Client: How does a nanobody grip a site where leucines, prolines and a phenylalanine lie among charged side chains and exposed backbone? My target is a helix-turn-helix transcriptional regulator from Corynebacterium.

Target: MSTTSDAVIPLPKAADLLGIGRSTAYVAVRKGKFPFPVIHIGSRIVVPVAPLLEALGLDKLPPLPEEEQEPVAA

Starting nanobody: QVQLVESVGGLVQPGDSLRLSCAASGPRVRLRFTAWFRQVPGKEREFVSHIIGGWFTNYADSVEGRFTISRDSAKRTVYLQMNTLAPEDTAAYYCAAIMIVFGGSFFDELFFSWGQGTLVTVSS

Predicted structure:
């Protein structure tokens, strides 16, 4: 499978995909309860995309309402 | 013990409809991301549908327009309505979900879990 343009996504974006609150996701990682691999880069937490999508049965990150946009003349 | 419990499948005729359910058992558990997959013996499991929240749905091309995923208002049960069934829809159907168990001051558990699978057979 070819890789996406991003190998990882920020934890908050993974939370949106999982349908959980963003604060819930951070607490879950802190408690060792987050059910997918995470990587700590300094103070940031990122989630590897390929294993996440494979586990969820997705072939790409789905559009979320706030990521869907219309072309707007500046 | 918290589990995903799938409905009983069935044997149906081509053109029939069938509704599967997948329910969280246990107190204070709610479903978040939930998906249906299916597997024909000897083949890899394939994606059928998912729902994120109450309205973000996606479907595999092979079932779009025929299958509908939905969730009850209590966020404990997800459904797959399968219409216009054909022999190629014969498979073991599995649900999978992110489950959150509320407790204490926030939540006790967060995990991704699979149901046991249920057989749907569409005769020719």
């Amino acid at each position: 499978m070819s890789t996406t343009s991003d190998a990882v996504i920020p934890l908050p974006k993974a939370a949106d995909l999982l349908g959980i609150g963003r604060s819930t996701a951070y607490v879950a990682v802190r408690k060792g309860k987050f059910p997918f691999p995470v990587i700590h880069i300094g103070s940031r937490i990122v989630v590897p995309v390929a294993p996440l999508l494979e586990a969820l049965g997705l072939d790409k990150l789905p559009p979320l309402p706030e990521e869907e946009q219309e072309p707007v003349a500046a | 013990q918290v589990q995903l419990v799938e409905s009983v499948g069935g044997l149906v005729q081509p053109g029939d409809s069938l509704r599967l359910s997948c329910a969280a058992s246990g107190p204070r558990v709610r479903l978040r991301f939930t998906a249906w997959f299916r597997q024909v013996p000897g083949k890899e499991r394939e994606f059928v549908s998912h729902i994120i929240g109450g309205w973000f749905t996606n479907y595999a091309d092979s079932v779009e327009g025929r299958f509908t995923i939905s969730r009850d208002s209590a966020k404990r049960t997800v459904y797959l309505q399968m219409n216009t069934l054909a022999p190629e829809d014969t498979a073991a159907y599995y649900c999978a979900a992110i489950m959150i168990v509320f407790g204490g001051s926030f939540f006790d558990e967060l995990f991704f879990s699979w149901g046991q699978g249920t057989l749907v057979t569409v005769s020719s």

Consultant: It has to cover greasy surface without stranding polar groups. All structures and effects here come from a prediction model, with no lab measurement. Numbering is sequential along each chain, rather than by an antibody scheme, and mutations are always the binder's.

Client: In CDR3, F107 lies on target T24, V27 and A28, while F111 grazes target P35. Would F107D+F111A leave predicted binding unaffected?

Consultant: No, it drops sharply, and no reliable pose emerges. Aspartate probably suits that largely nonpolar helix face poorly.

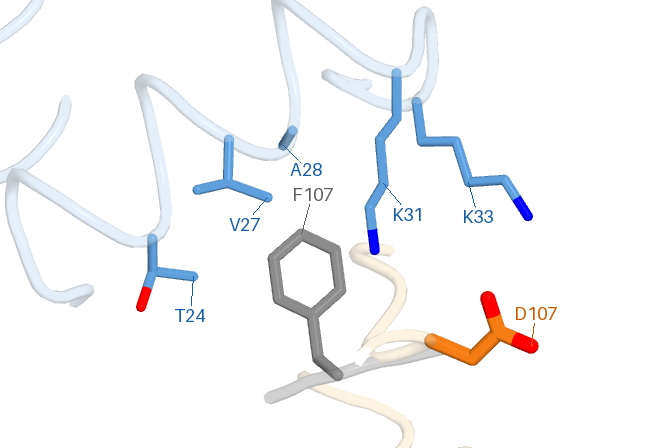
F107D near target T24, V27 and A28, with the old side chain gray, the new orange and the target blue. Only one of the repeated predictions is pictured each time, with dashes for its possible hydrogen bonds; a bond that most other predictions lack is treated as absent in the text.

Client: F112 covers target F36, A55 and L56; A35 has no steady partner. Does A35S+F112D retain less predicted affinity?

Consultant: Yes, far less, with no trustworthy pose. Burying a charge in that hydrophobic patch would be costly.

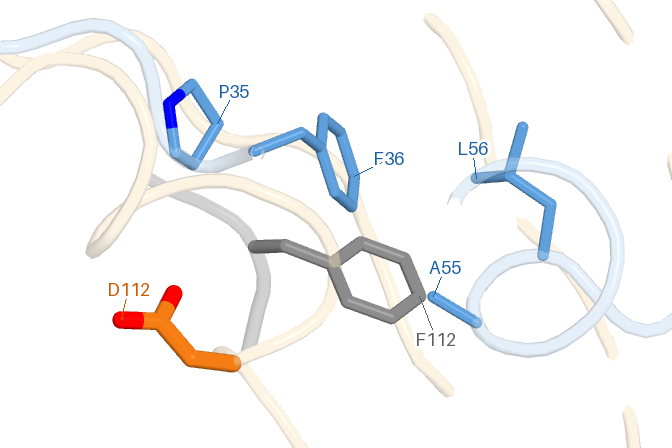
F112D overlaid on the earlier pose, near target F36, A55 and L56.

Client: I98 touches target L18 and F36, beside F112's patch. Is predicted binding preserved in I98M+F112Q?

Consultant: No, it's greatly reduced, and placement is uncertain. Flexible side chains, one polar, may fill this area poorly.

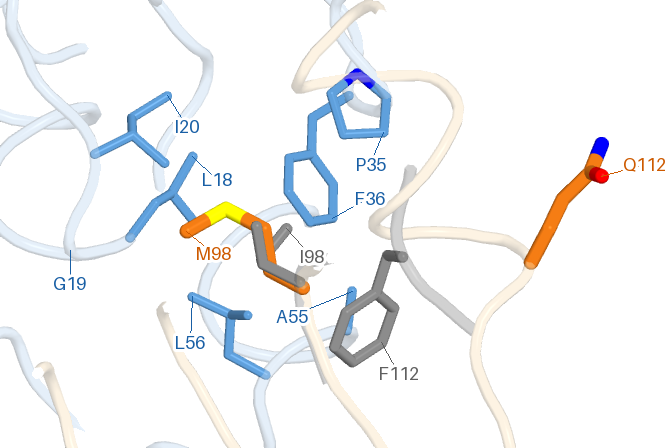
I98M+F112Q overlaid on the earlier pose, near target L18, F36 and L56.

Client: R32 hydrogen-bonds to target G19's backbone, N58 grazes target P62, and L110 meets target I20 and P35. R32L+N58R+L110I: keep or toss?

Consultant: Toss; modelled binding worsens greatly. L32 loses the hydrogen bond, and R58 approaches target K60, suggesting repulsion. I110 adds target T24, but binder F106 and F107 lose it.

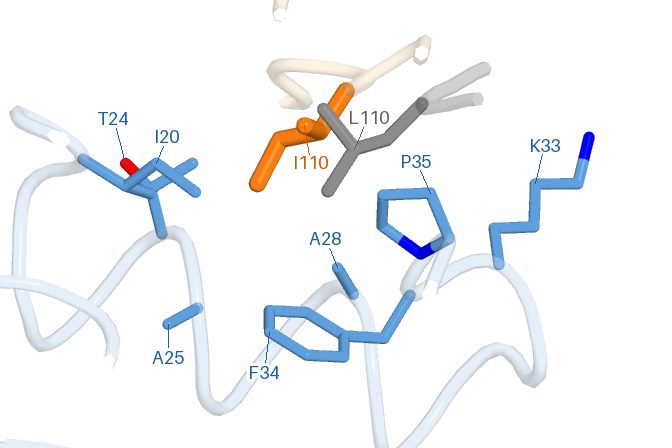
L110I near target I20, T24 and P35.

Client: F56 in CDR2 rests on target P65, and F112 on target F36, A55 and L56. Is F56W+F112T a predicted improvement?

Consultant: No, a regression. W56 spans target P63 to P65 and adds a backbone hydrogen bond, but T112 scarcely reaches its patch, which may outweigh that gain.

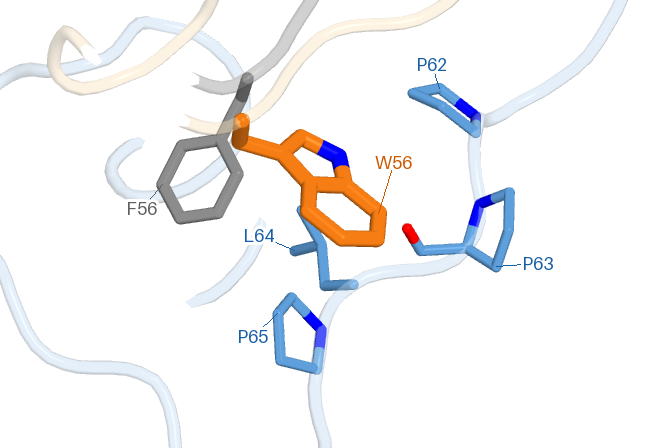
F56W beside target P63, L64 and P65.

Client: R32 contacts target G19 and I20; F106 and F107 share target T24 and V27. Would R32N+F106L+F107Y leave predicted binding unaffected?

Consultant: No, it falls steeply. Without a dependable pose, the cause stays unclear.

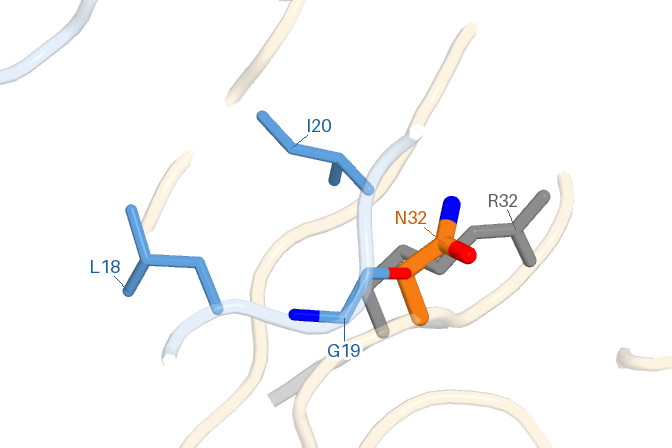
R32N near target L18, G19 and I20.

Client: N58 skims target P62, F106 meets target T24 and V27, and F112 covers target F36. Does N58R+F106Y+F112P retain less predicted affinity?

Consultant: Yes, much less, with no convincing pose. Proline removes an aromatic contact and could distort CDR3.

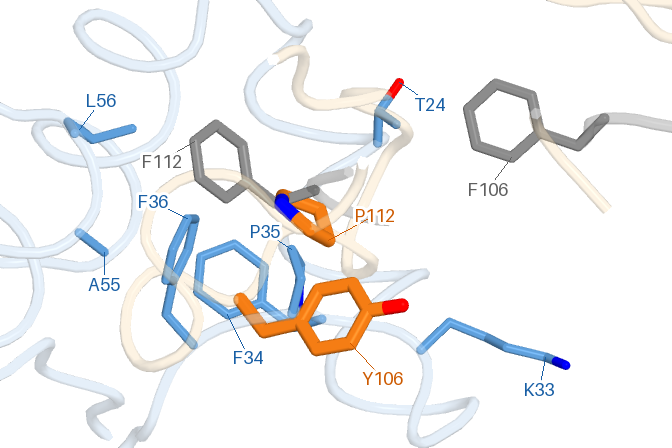
F106Y+F112P overlaid on the earlier pose, near target T24, F36 and L56.

Client: A35 lacks a steady contact, and N58 only brushes target P62. Is predicted binding preserved in A35V+N58Y?

Consultant: Preserved and improved, so this becomes the working design. Y58 lies against target P63, while V35 lightly touches target L56 and L58. Aromatic rings pack well on proline, which may help, though neither mutation is isolated.

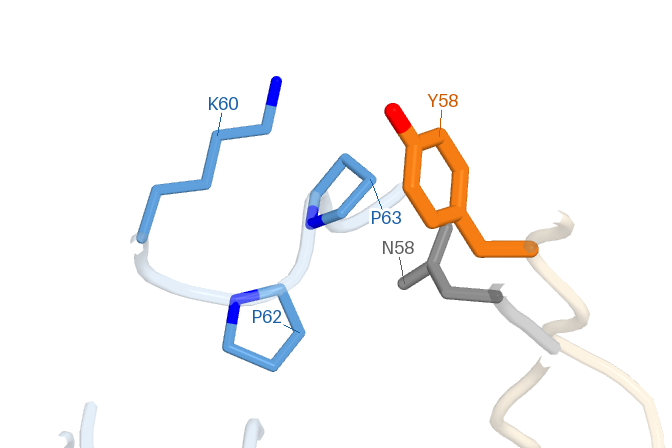
N58Y near target K60, P62 and P63.

Client: F102 now touches target A74, and D108 grazes target K33. F102L+D108G: keep or toss?

Consultant: Toss; predicted binding worsens sharply, leaving no credible pose. Such sparse contacts hardly explain it; perhaps glycine loosens CDR3.

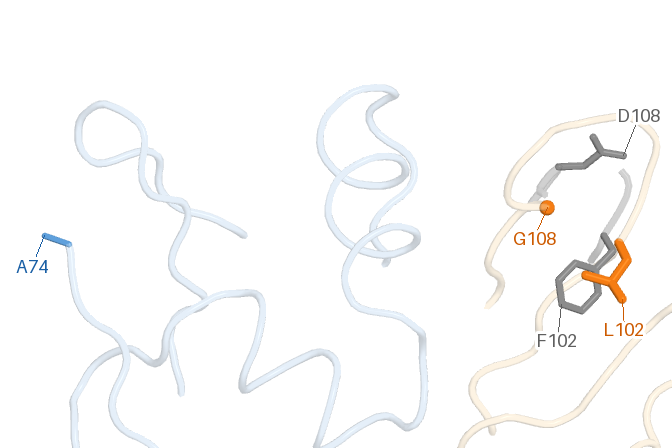
F102L+D108G with target A74.

Client: I52 touches target L17, F56 target P65, and F107 target T24, V27, A28 and K33. Is I52D+F56M+F107H a predicted improvement?

Consultant: No, a large regression, and the pose shifts. D52 hardly reaches target L17, M56 has no steady partner, and H107 keeps only target V27. Lost hydrophobic coverage is the likely cost.

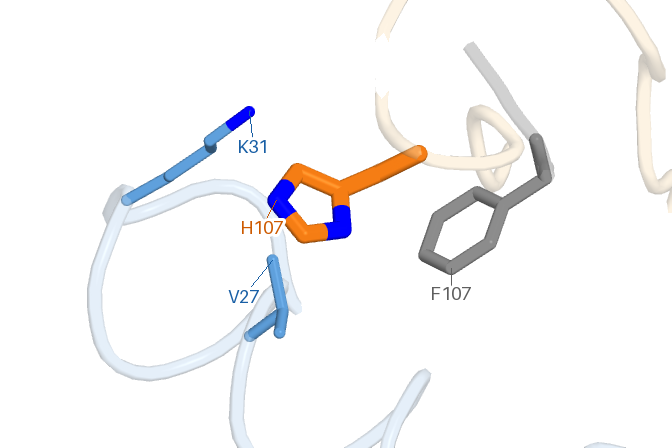
F107H near target V27 and K31, with the old binder overlaid on the new pose.

Client: F107 also makes a backbone hydrogen bond to target K31, and L110 meets target I20 and P35. Would F107Y+L110I leave predicted binding unaffected?

Consultant: No, it drops heavily. Y107 touches only target V27 and K31, while I110 reaches target T24 and A28. Binder F106 leaves that helix, and binder E109 loses its salt bridge to target K33. The added hydroxyl may unsettle the loop's packing.

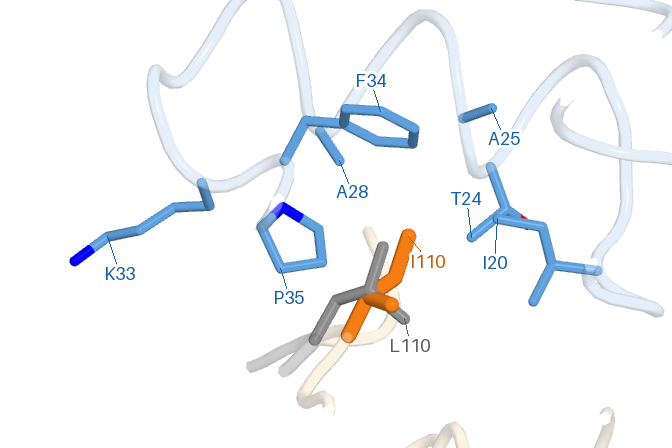
L110I near target T24, A28 and P35.

Client: R32 hydrogen-bonds to the backbone of target G19 and A74; F112 covers target F36, A55 and L56. Does R32H+F112I retain less predicted affinity?

Consultant: Yes, far less. H32 keeps the bond to target G19 but not A74, and I112 retains only target L56. Both probably lack the reach of the originals.

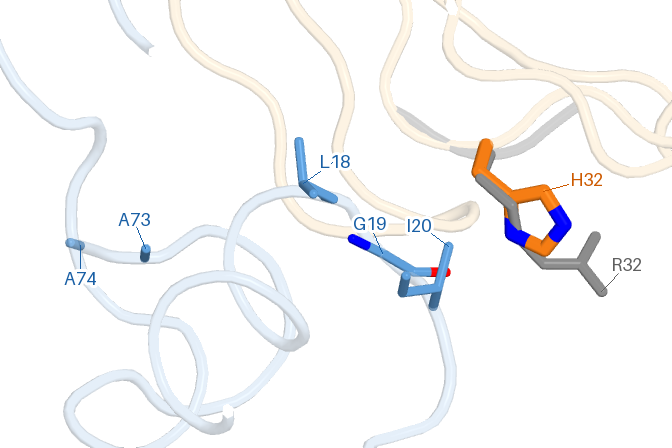
R32H near target G19, I20 and A74.

Client: F33 contacts target L18, L56 and P62, binder F56 target P65, and L110 target I20 and P35. Is predicted binding preserved in F33S+F56L+L110I?

Consultant: Preserved and improved; this is the new working design. S33 keeps the backbone pairing with target L18 and adds a hydrogen bond to target L17's backbone. Binder L56 keeps target P65, and I110 keeps target P35. Binder V35 settles onto target L56 and L58, perhaps using space the ring vacates, while E109's salt bridge disappears. L110I also appears in losing variants, so context seems to matter, and no single mutation earns the credit.

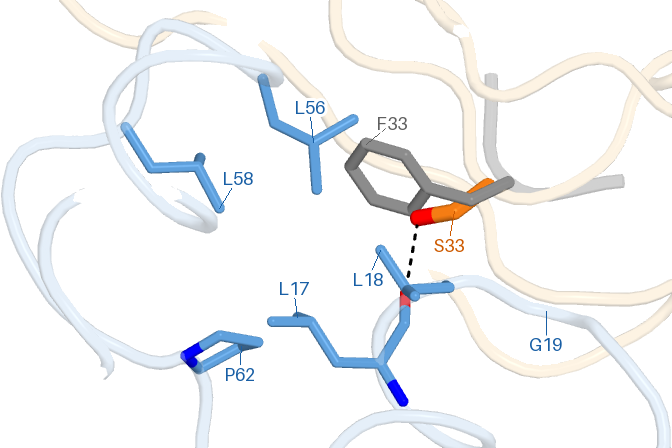
F33S near target L17, L18 and L56.

Client: R32 bonds to target A74's backbone, and I98 touches target L18, F36 and L56. R32H+I98L: keep or toss?

Consultant: Toss; computed binding worsens greatly. H32 bonds to target G19 instead, and L98 trades target F36 and L56 for I20. Isoleucine's branching may fit this spot better.

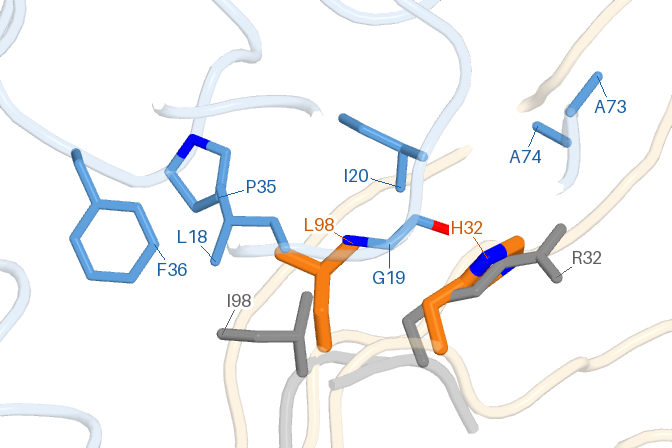
R32H+I98L near target L18, G19, I20 and F36.

Client: Y58 lies on target P62 and P63; I98 and F112 share target F36. Is Y58M+I98A+F112W a predicted improvement?

Consultant: No, a severe regression without a reliable pose. Alanine may leave a cavity, tryptophan may crowd, and methionine lacks tyrosine's ring and hydroxyl.

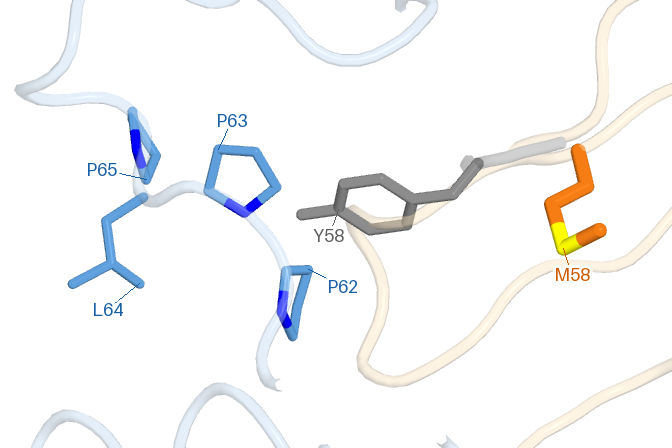
Y58M beside target P62 and P63.

Client: S33 bonds to the backbone of target L17 and L18, and W55 touches target E70. Would S33A+W55K leave predicted binding unaffected?

Consultant: No, it falls sharply, and the pose moves. A33 loses the bond to target L17, and K55 finds no steady partner, not even target E70. Serine's hydroxyl and tryptophan's breadth may both help seat the binder.

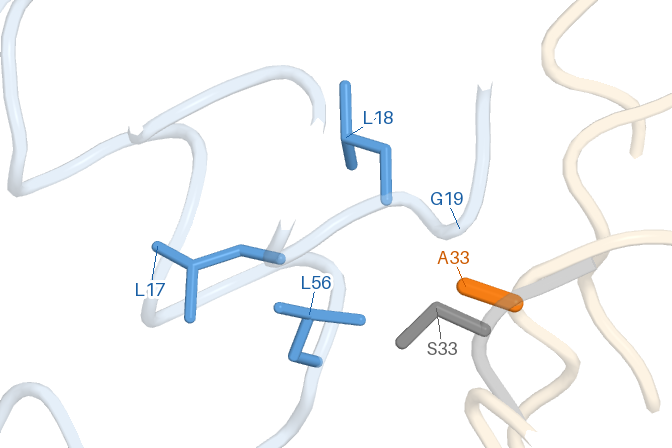
S33A near target L17 and L18.

Client: R32 contacts target G19, I20 and A74, and I52 touches target L17. Does R32H+I52T retain less predicted affinity?

Consultant: Yes, far less, and placement is uncertain. Threonine offers that leucine less nonpolar surface, though histidine may share the blame.

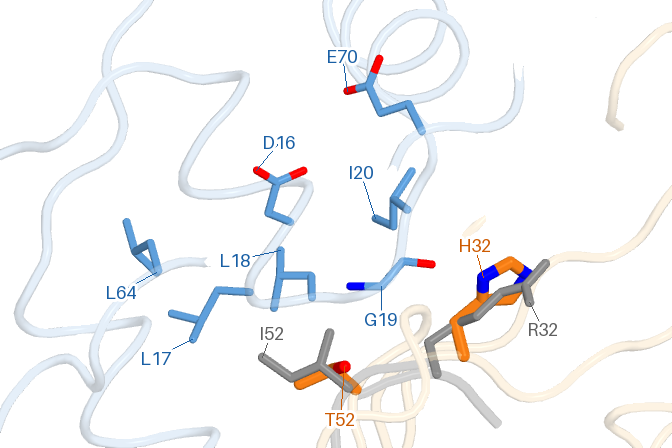
R32H+I52T near target L17, G19 and I20.

Client: Which design comes out best, and what does this target want?

Consultant: The working design with F33S+A35V+F56L+N58Y+L110I, whose interface is confidently modelled and whose predicted binding is far better than the start's.

Final nanobody: QVQLVESVGGLVQPGDSLRLSCAASGPRVRLRSTVWFRQVPGKEREFVSHIIGGWLTYYADSVEGRFTISRDSAKRTVYLQMNTLAPEDTAAYYCAAIMIVFGGSFFDEIFFSWGQGTLVTVSS

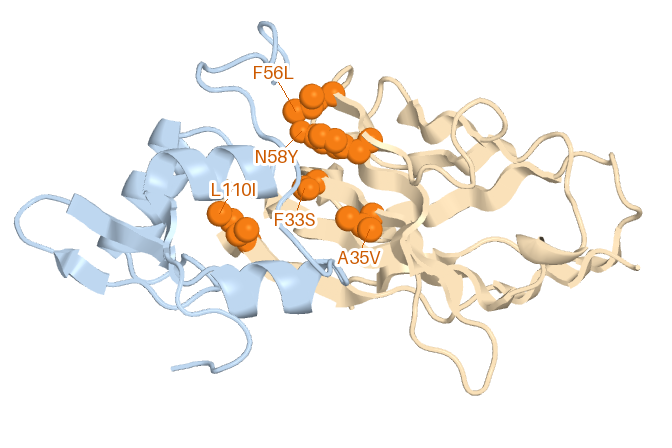
The final complex, with the target pale blue, the binder pale orange and the changed side chains as orange spheres.

Consultant: The predictions favor a hydrophobic center with hydrogen bonds to target backbone around it. Binder I98, I110 and F112 cover the patch formed by target L18, P35, F36, A55 and L56, while binder F106 and F107 lie on target T24 and V27. Those positions appear to need closely fitting nonpolar side chains, with phenylalanine at the aromatic ones.

Around them, the favored set is a long arginine at 32, a small hydrogen-bonding serine at 33, valine at 35 against the target's leucines, and isoleucine at 52 against target L17. Binder W55 meets target E70, and binder L56 and Y58 cover the target's proline-rich loop.

Avoid charged or polar replacements at binder 52, 107 and 112, reshaping 98 or 112, shortening 32, and positive charge at 58 near target K60. The salt bridge to target K33 appears dispensable. Since every step combines mutations, each preference remains an inference.